Biochemist: The target is ferredoxin, with this sequence: MKIKIIPDKCIACGLCHVHAPEVFDYHDDGIVKFYATDQQQKELPDTSSLRSAVKLCPTGALKILEDI

The starting minibinder is: PSLMDRIIAKMEEIVRAADNRDVSGVMRLTRELISMFESEDAKRAFGYDFTSMSVEQLTNLLRFIRERKYRAAFNSADRFRDYHSENMPRYAQ

Predicted structure:
Amino acid sequence: MKIKIIPDKCIACGLCHVHAPEVFDYHDDGIVKFYATDQQQKELPDTSSLRSAVKLCPTGALKILEDI
Amino acid sequence: PSLMDRIIAKMEEIVRAADNRDVSGVMRLTRELISMFESEDAKRAFGYDFTSMSVEQLTNLLRFIRERKYRAAFNSADRFRDYHSENMPRYAQ
Repeated sequence: MKIKIIPDKCIACGLCHVHAPEVFDYHDDGIVKFYATDQQQKELPDTSSLRSAVKLCPTGALKILEDI
Repeated sequence: PSLMDRIIAKMEEIVRAADNRDVSGVMRLTRELISMFESEDAKRAFGYDFTSMSVEQLTNLLRFIRERKYRAAFNSADRFRDYHSENMPRYAQ
């Protein structure tokens, strides 16, 4: 499963980090990033907890990318 | 003033406190806003899911402050105001 971050849509609520702290982190201003990397896309295990964290984002700042 | 008008005014107070770096003001005003979203009037006006999400977002804003992550807290307040000002009319019943 590949996830893309769209920082411009992020409202700095921190909820994705709360629900998936091993995957998501945040910058000093609260905008979402992947833990331990500055990449905006990352291949990750397809888990229900990760899908739930993406679904909880109110603004679509996290997107699940389909395979090419 | 309507409940939505009172919430909008409270959000503007929070943003002004954040602009002045008034940490204690942001904390107090945010707790007041949480209480407004937890009310039965808010649940009837905006629905349970929207009010519950709003409370969770504001609770995490207070967590940012407790952890001394003030840039994150202040940016969260500003973006919370922008998002809710645009989106609350869509949930109003």

Structural biologist: All the structures and binding changes here are computed predictions, not measurements.

Biochemist: The first step edits the binder with N60Q in helix 4 and R71K in helix 5. What happens?

Structural biologist: It ranks lower, so the starting design remains the template. N60 hydrogen-bonds to the backbone of the target's C13, whereas the longer glutamine only rests against that residue. K71 keeps the arginine's contacts with target D28 and D29. Despite new contacts elsewhere, binder E56 also loses its hydrogen bond to target H19. The missing bonds may explain the drop.

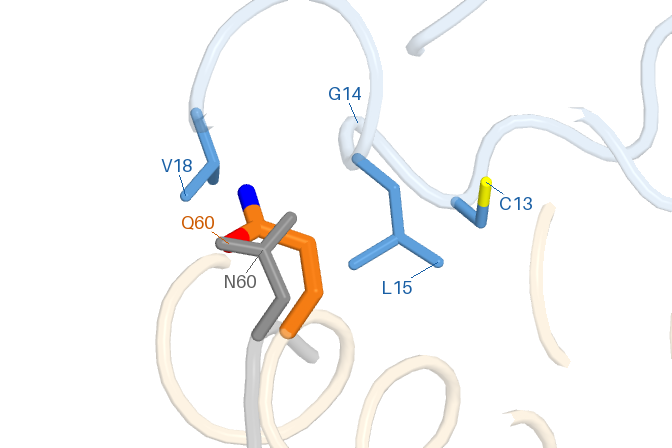
N60Q near target C13, G14 and L15, with the old side chain gray, the new one orange and target residues blue. Here and below, any dashes link polar atoms that lie close in one sampled model; the discussion ignores those that don't recur across predictions.

Biochemist: What about F64W, in helix 4?

Structural biologist: That comes out ahead in the prediction and becomes the template. Phenylalanine contacts only the target's Y26. Tryptophan also covers A12, G14 and G30, and hydrogen-bonds to Y26. Those small residues probably leave room for the broad indole ring, which also brings an NH donor that phenylalanine lacks.

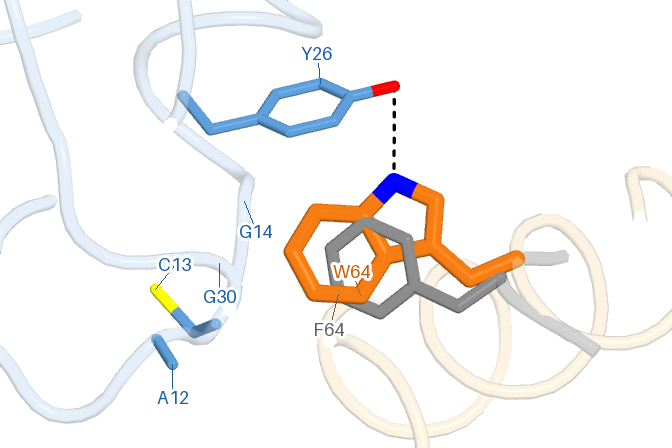
F64W with target A12, G14, Y26 and G30.

Biochemist: Next come I7L in helix 1 and Y83W in helix 5.

Structural biologist: The predicted effect is positive, and both edits enter the template. Position 7 has no lasting contact with the target, before or after. W83 meets target I11, P58 and T59, just as the tyrosine does. A larger ring may cover that mostly nonpolar patch better, but the contacts don't explain the gain, and neither edit can be credited alone.

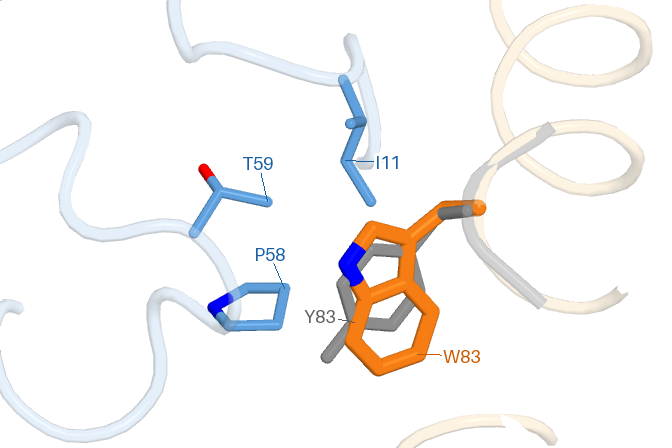
Y83W with target I11, P58 and T59.

Biochemist: How do W64I and R71Y fare together?

Structural biologist: They rank far lower, and the complex can't be placed reliably. Isoleucine lacks tryptophan's flat surface and its hydrogen bond to target Y26. Tyrosine removes a positive charge beside the target's acidic D28 and D29. Either loss could be responsible.

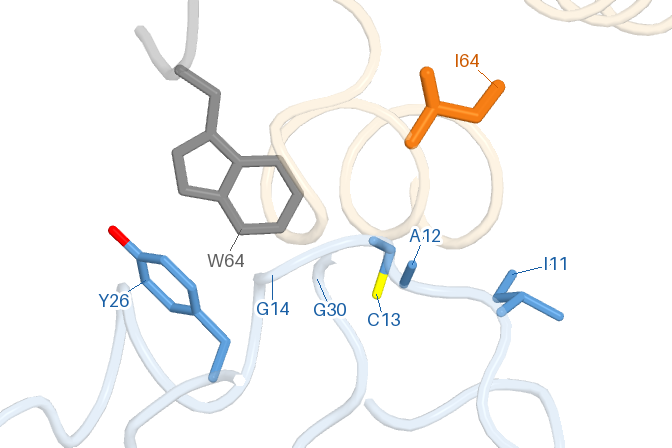
W64I overlaid on the template's pose, near target A12, G14, Y26 and G30.

Biochemist: And E56L in helix 4, with N75F in helix 5?

Structural biologist: This is a much poorer predicted binder, with no dependable binding arrangement. In the template, E56 hydrogen-bonds to the target's H19, and N75 to the backbone of its D29. Neither new side chain can form such a bond, which may be the problem.

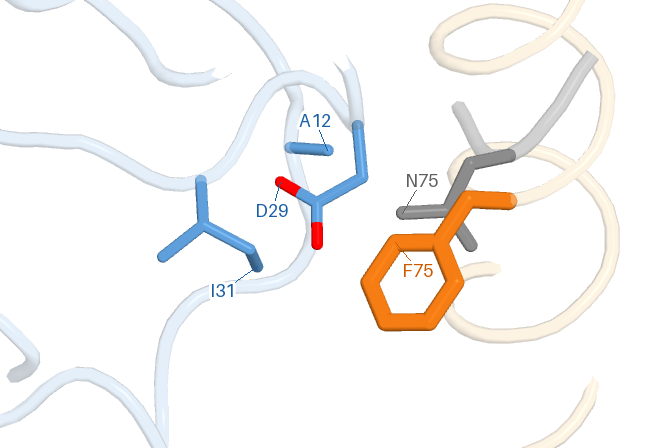
N75F with target A12, D29 and I31.

Biochemist: What do M53D and R63Y do, both in helix 4?

Structural biologist: They come out far behind in the prediction. M53 lies against the target's P58, but aspartate, short and charged, makes no stable contact. R63 only grazes target H17, V18 and Y26, and tyrosine finds no regular partner. Nearby contacts shift too, with binder W64 losing target A12. Putting a charge beside a nonpolar patch is a plausible cause, though it isn't isolated.

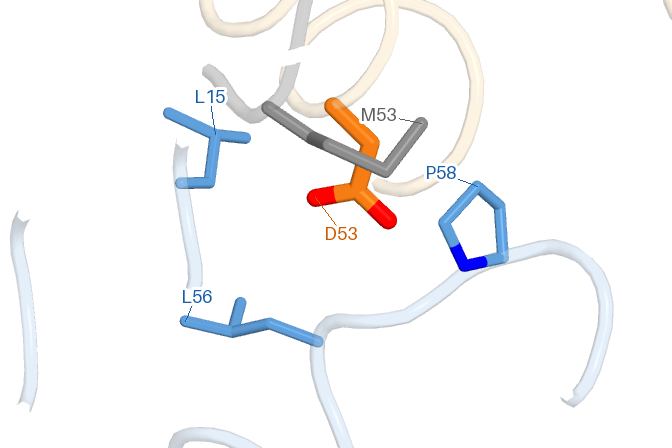
M53D with target L15, L56 and P58.

Biochemist: Suppose W64Y is combined with A72Q, in helix 5.

Structural biologist: The pair is predicted to destabilize the complex greatly. Y64 still touches target Y26, but loses the hydrogen bond and the contacts with A12, G14 and G30. A72 bonds backbone to backbone with target D28. Q72 still bonds to that backbone and reaches Y26 and G30, yet binder K69 and S76 each lose a contact. The smaller ring may cover too little, or the glutamine may crowd its neighbors.

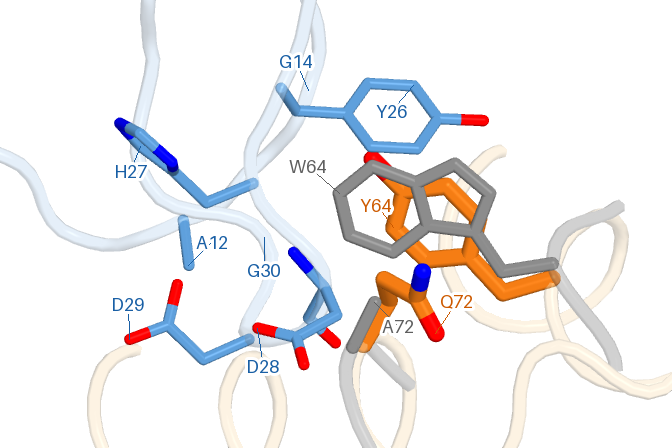
W64Y and A72Q with target A12, G14, Y26, D28 and G30.

Biochemist: What does R63Q do by itself?

Structural biologist: It ranks about the same, so the template is unchanged. The arginine's fleeting contacts disappear, and binder N60 loses touch with target G14. Position 63 seems peripheral, with little need for its charge.

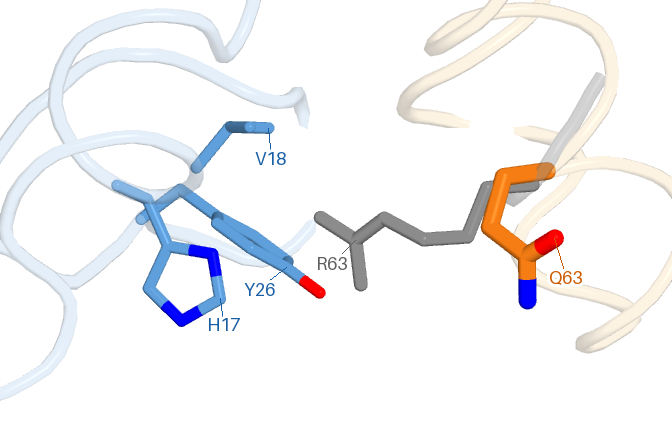
R63Q with target H17, V18 and Y26.

Biochemist: Now take K69L, in the loop between helices 4 and 5, plus W83P.

Structural biologist: The predicted effect is strongly negative, and the binding position becomes uncertain. K69 lies against target Y26 and hydrogen-bonds to it, a bond leucine can't make. Proline removes the ring covering target I11, P58 and T59, and may also distort helix 5.

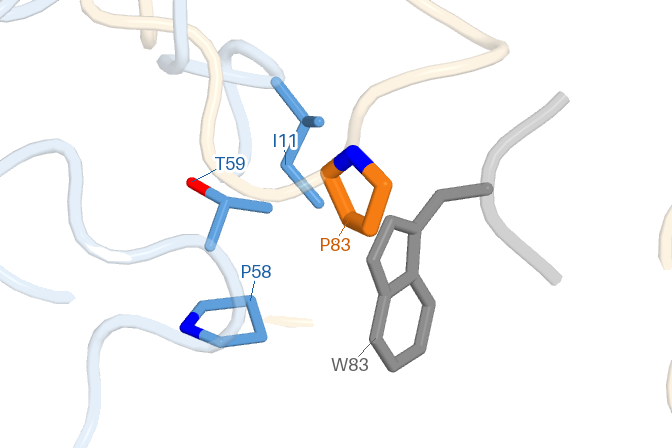
W83P overlaid on the template's pose, near target I11, P58 and T59.

Biochemist: How about N75H and R79F, both in helix 5?

Structural biologist: That design ranks lower. H75 preserves the bond to the backbone of target D29 and adds packing against D29 and I31. F79 keeps contact with target I11 and gains A12, but can't reproduce arginine's hydrogen bond to the C10 backbone. The extra packing apparently doesn't make up for that bond.

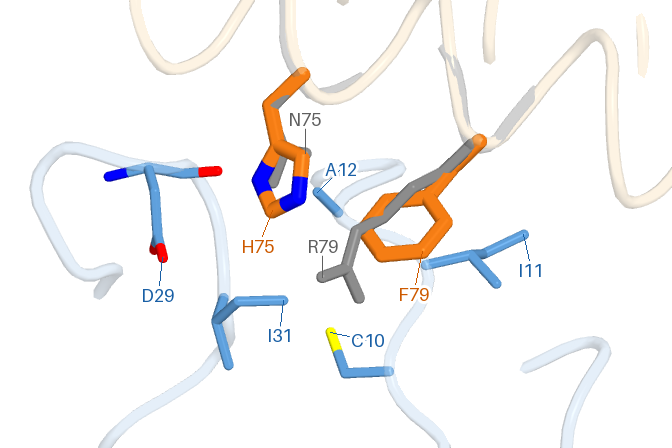
R79F and N75H with target C10, I11, A12, D29 and I31.

Biochemist: And N75P with R79Y, at the same positions?

Structural biologist: They fall far behind in the prediction, leaving no trustworthy model of the complex. Proline can't donate a hydrogen bond to the target's D29 backbone and tends to break helices. Tyrosine may be unable to match arginine's flexible reach to the C10 backbone.

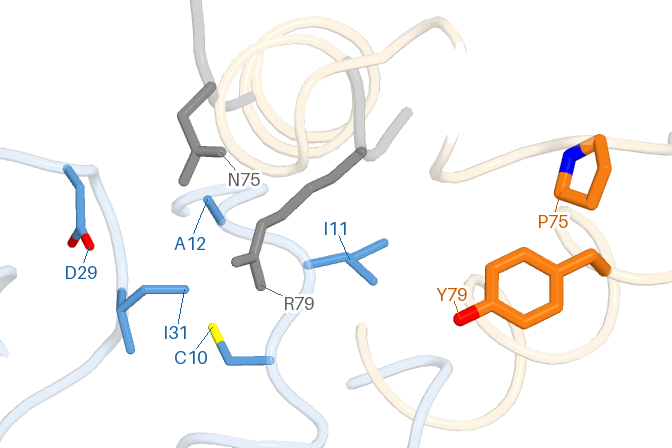
R79Y and N75P overlaid on the template's pose, near target C10, I11 and D29.

Biochemist: What is the result of R63P with A72E?

Structural biologist: It's a far poorer predicted binder, and how it would sit on the target is unclear. Although position 63 tolerates glutamine, proline could kink helix 4 right beside W64. Glutamate adds bulk and negative charge where the binder's backbone meets the target's acidic D28. Both could hurt.

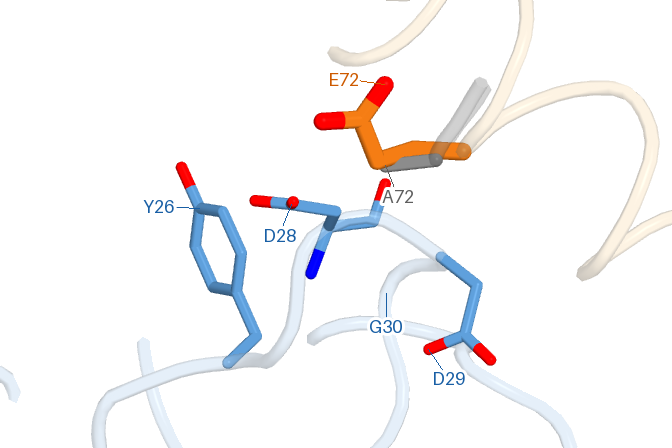
A72E with target Y26, D28, D29 and G30.

Biochemist: Then there are Q57M and N60I, in helix 4.

Structural biologist: Together they are predicted to stabilize the complex, and this becomes the template. M57 keeps the glutamine's contacts with target C13 and L15 and adds P58. I60 gives up the hydrogen bond to the C13 backbone, but nestles against C13, G14, L15 and V18. Binder M53 also gains L15. This patch seems to favor nonpolar side chains enough to offset a lost bond, though the two edits' shares are unknown.

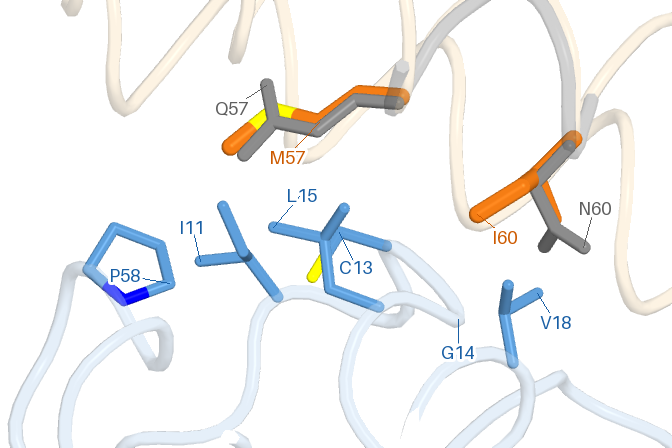
N60I and Q57M with target C13, G14, L15, V18 and P58.

Biochemist: What about E56L alone?

Structural biologist: It ranks far lower, with no reliable placement on the target. E56 touches target L15 and H19 and hydrogen-bonds to H19. Leucine might suit L15, but offers the histidine no polar partner. This edit is enough to cause a large drop, which suggests it also contributes when paired with N75F.

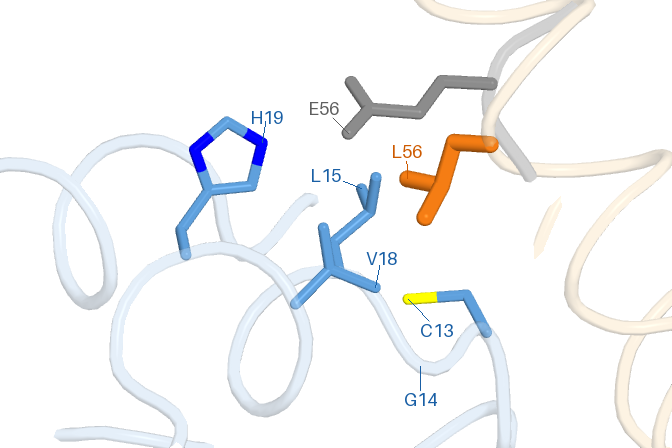
E56L overlaid on the template's pose, near target L15, V18 and H19.

Biochemist: Where do A72Y and W83Q leave the design?

Structural biologist: Far behind in the prediction, and without a well-defined complex. A72 sits close against target D28 and D29, where tyrosine may be too bulky. Glutamine replaces the ring lying on target I11 and P58 with a smaller, polar group. The two effects can't be separated.

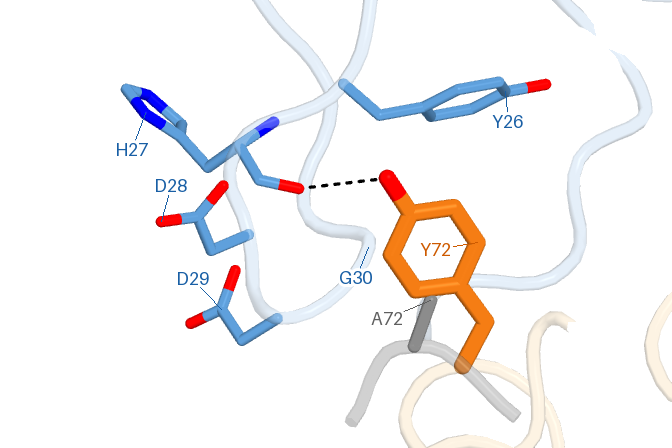
A72Y with target Y26, D28, D29 and G30.

Biochemist: And W64F?

Structural biologist: The predicted effect is negative, so tryptophan stays. Phenylalanine touches only target Y26, losing the hydrogen bond and the contacts with A12, G14 and G30. This mirrors F64W, so the preference holds in two different templates.

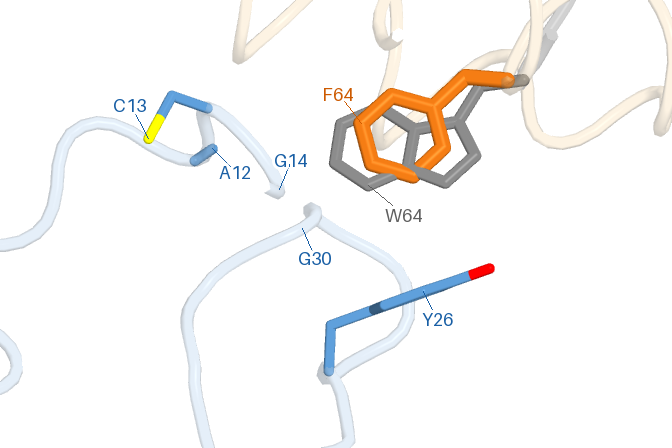
W64F with target A12, G14, Y26 and G30.

Biochemist: Which design is best overall?

Structural biologist: The one carrying I7L, Q57M, N60I, F64W and Y83W. It ranks far higher than the start, and its interface is confidently predicted. Its sequence is: PSLMDRLIAKMEEIVRAADNRDVSGVMRLTRELISMFESEDAKRAFGYDFTSMSVEMLTILLRWIRERKYRAAFNSADRFRDWHSENMPRYAQ

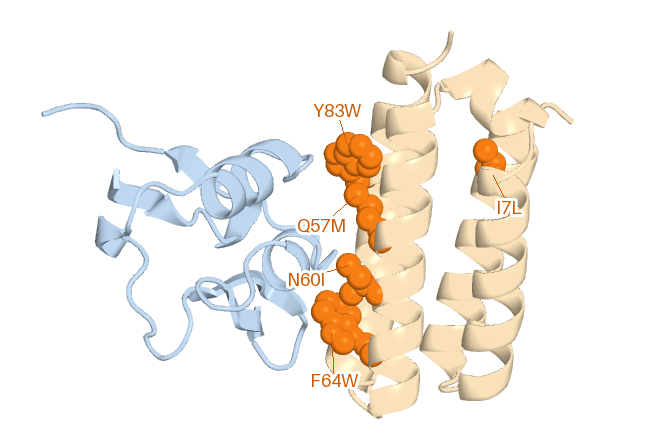
The final complex, with the target pale blue, the binder pale orange and side chains that differ from the start as orange spheres.

Biochemist: So what does this ferredoxin want from a binder?

Structural biologist: The predictions favor nonpolar packing ringed by hydrogen bonds, mostly from helices 4 and 5. The clearest preferences are tryptophan at binder position 64, spanning target A12, G14, Y26 and G30, and glutamate at 56, bonding to target H19.

Paired edits give less certain support to the rest. They favor nonpolar side chains at binder positions 53, 57 and 60 around target L15, and a large aromatic at 83 over target I11 and P58. They also favor hydrogen-bond donors at 69, 75 and 79, facing target Y26 and the D29 and C10 backbones. Near the target's acidic D28 and D29, they suggest a positive charge at 71 and a small residue at 72. Binder S76 bonds to the target's A12 backbone but is never varied.

The changes to avoid, going by these predictions, are a smaller side chain at 64, leucine at 56, aromatics at 79, bulk at 72, negative charge at 53 or 72, and proline in the interface helices.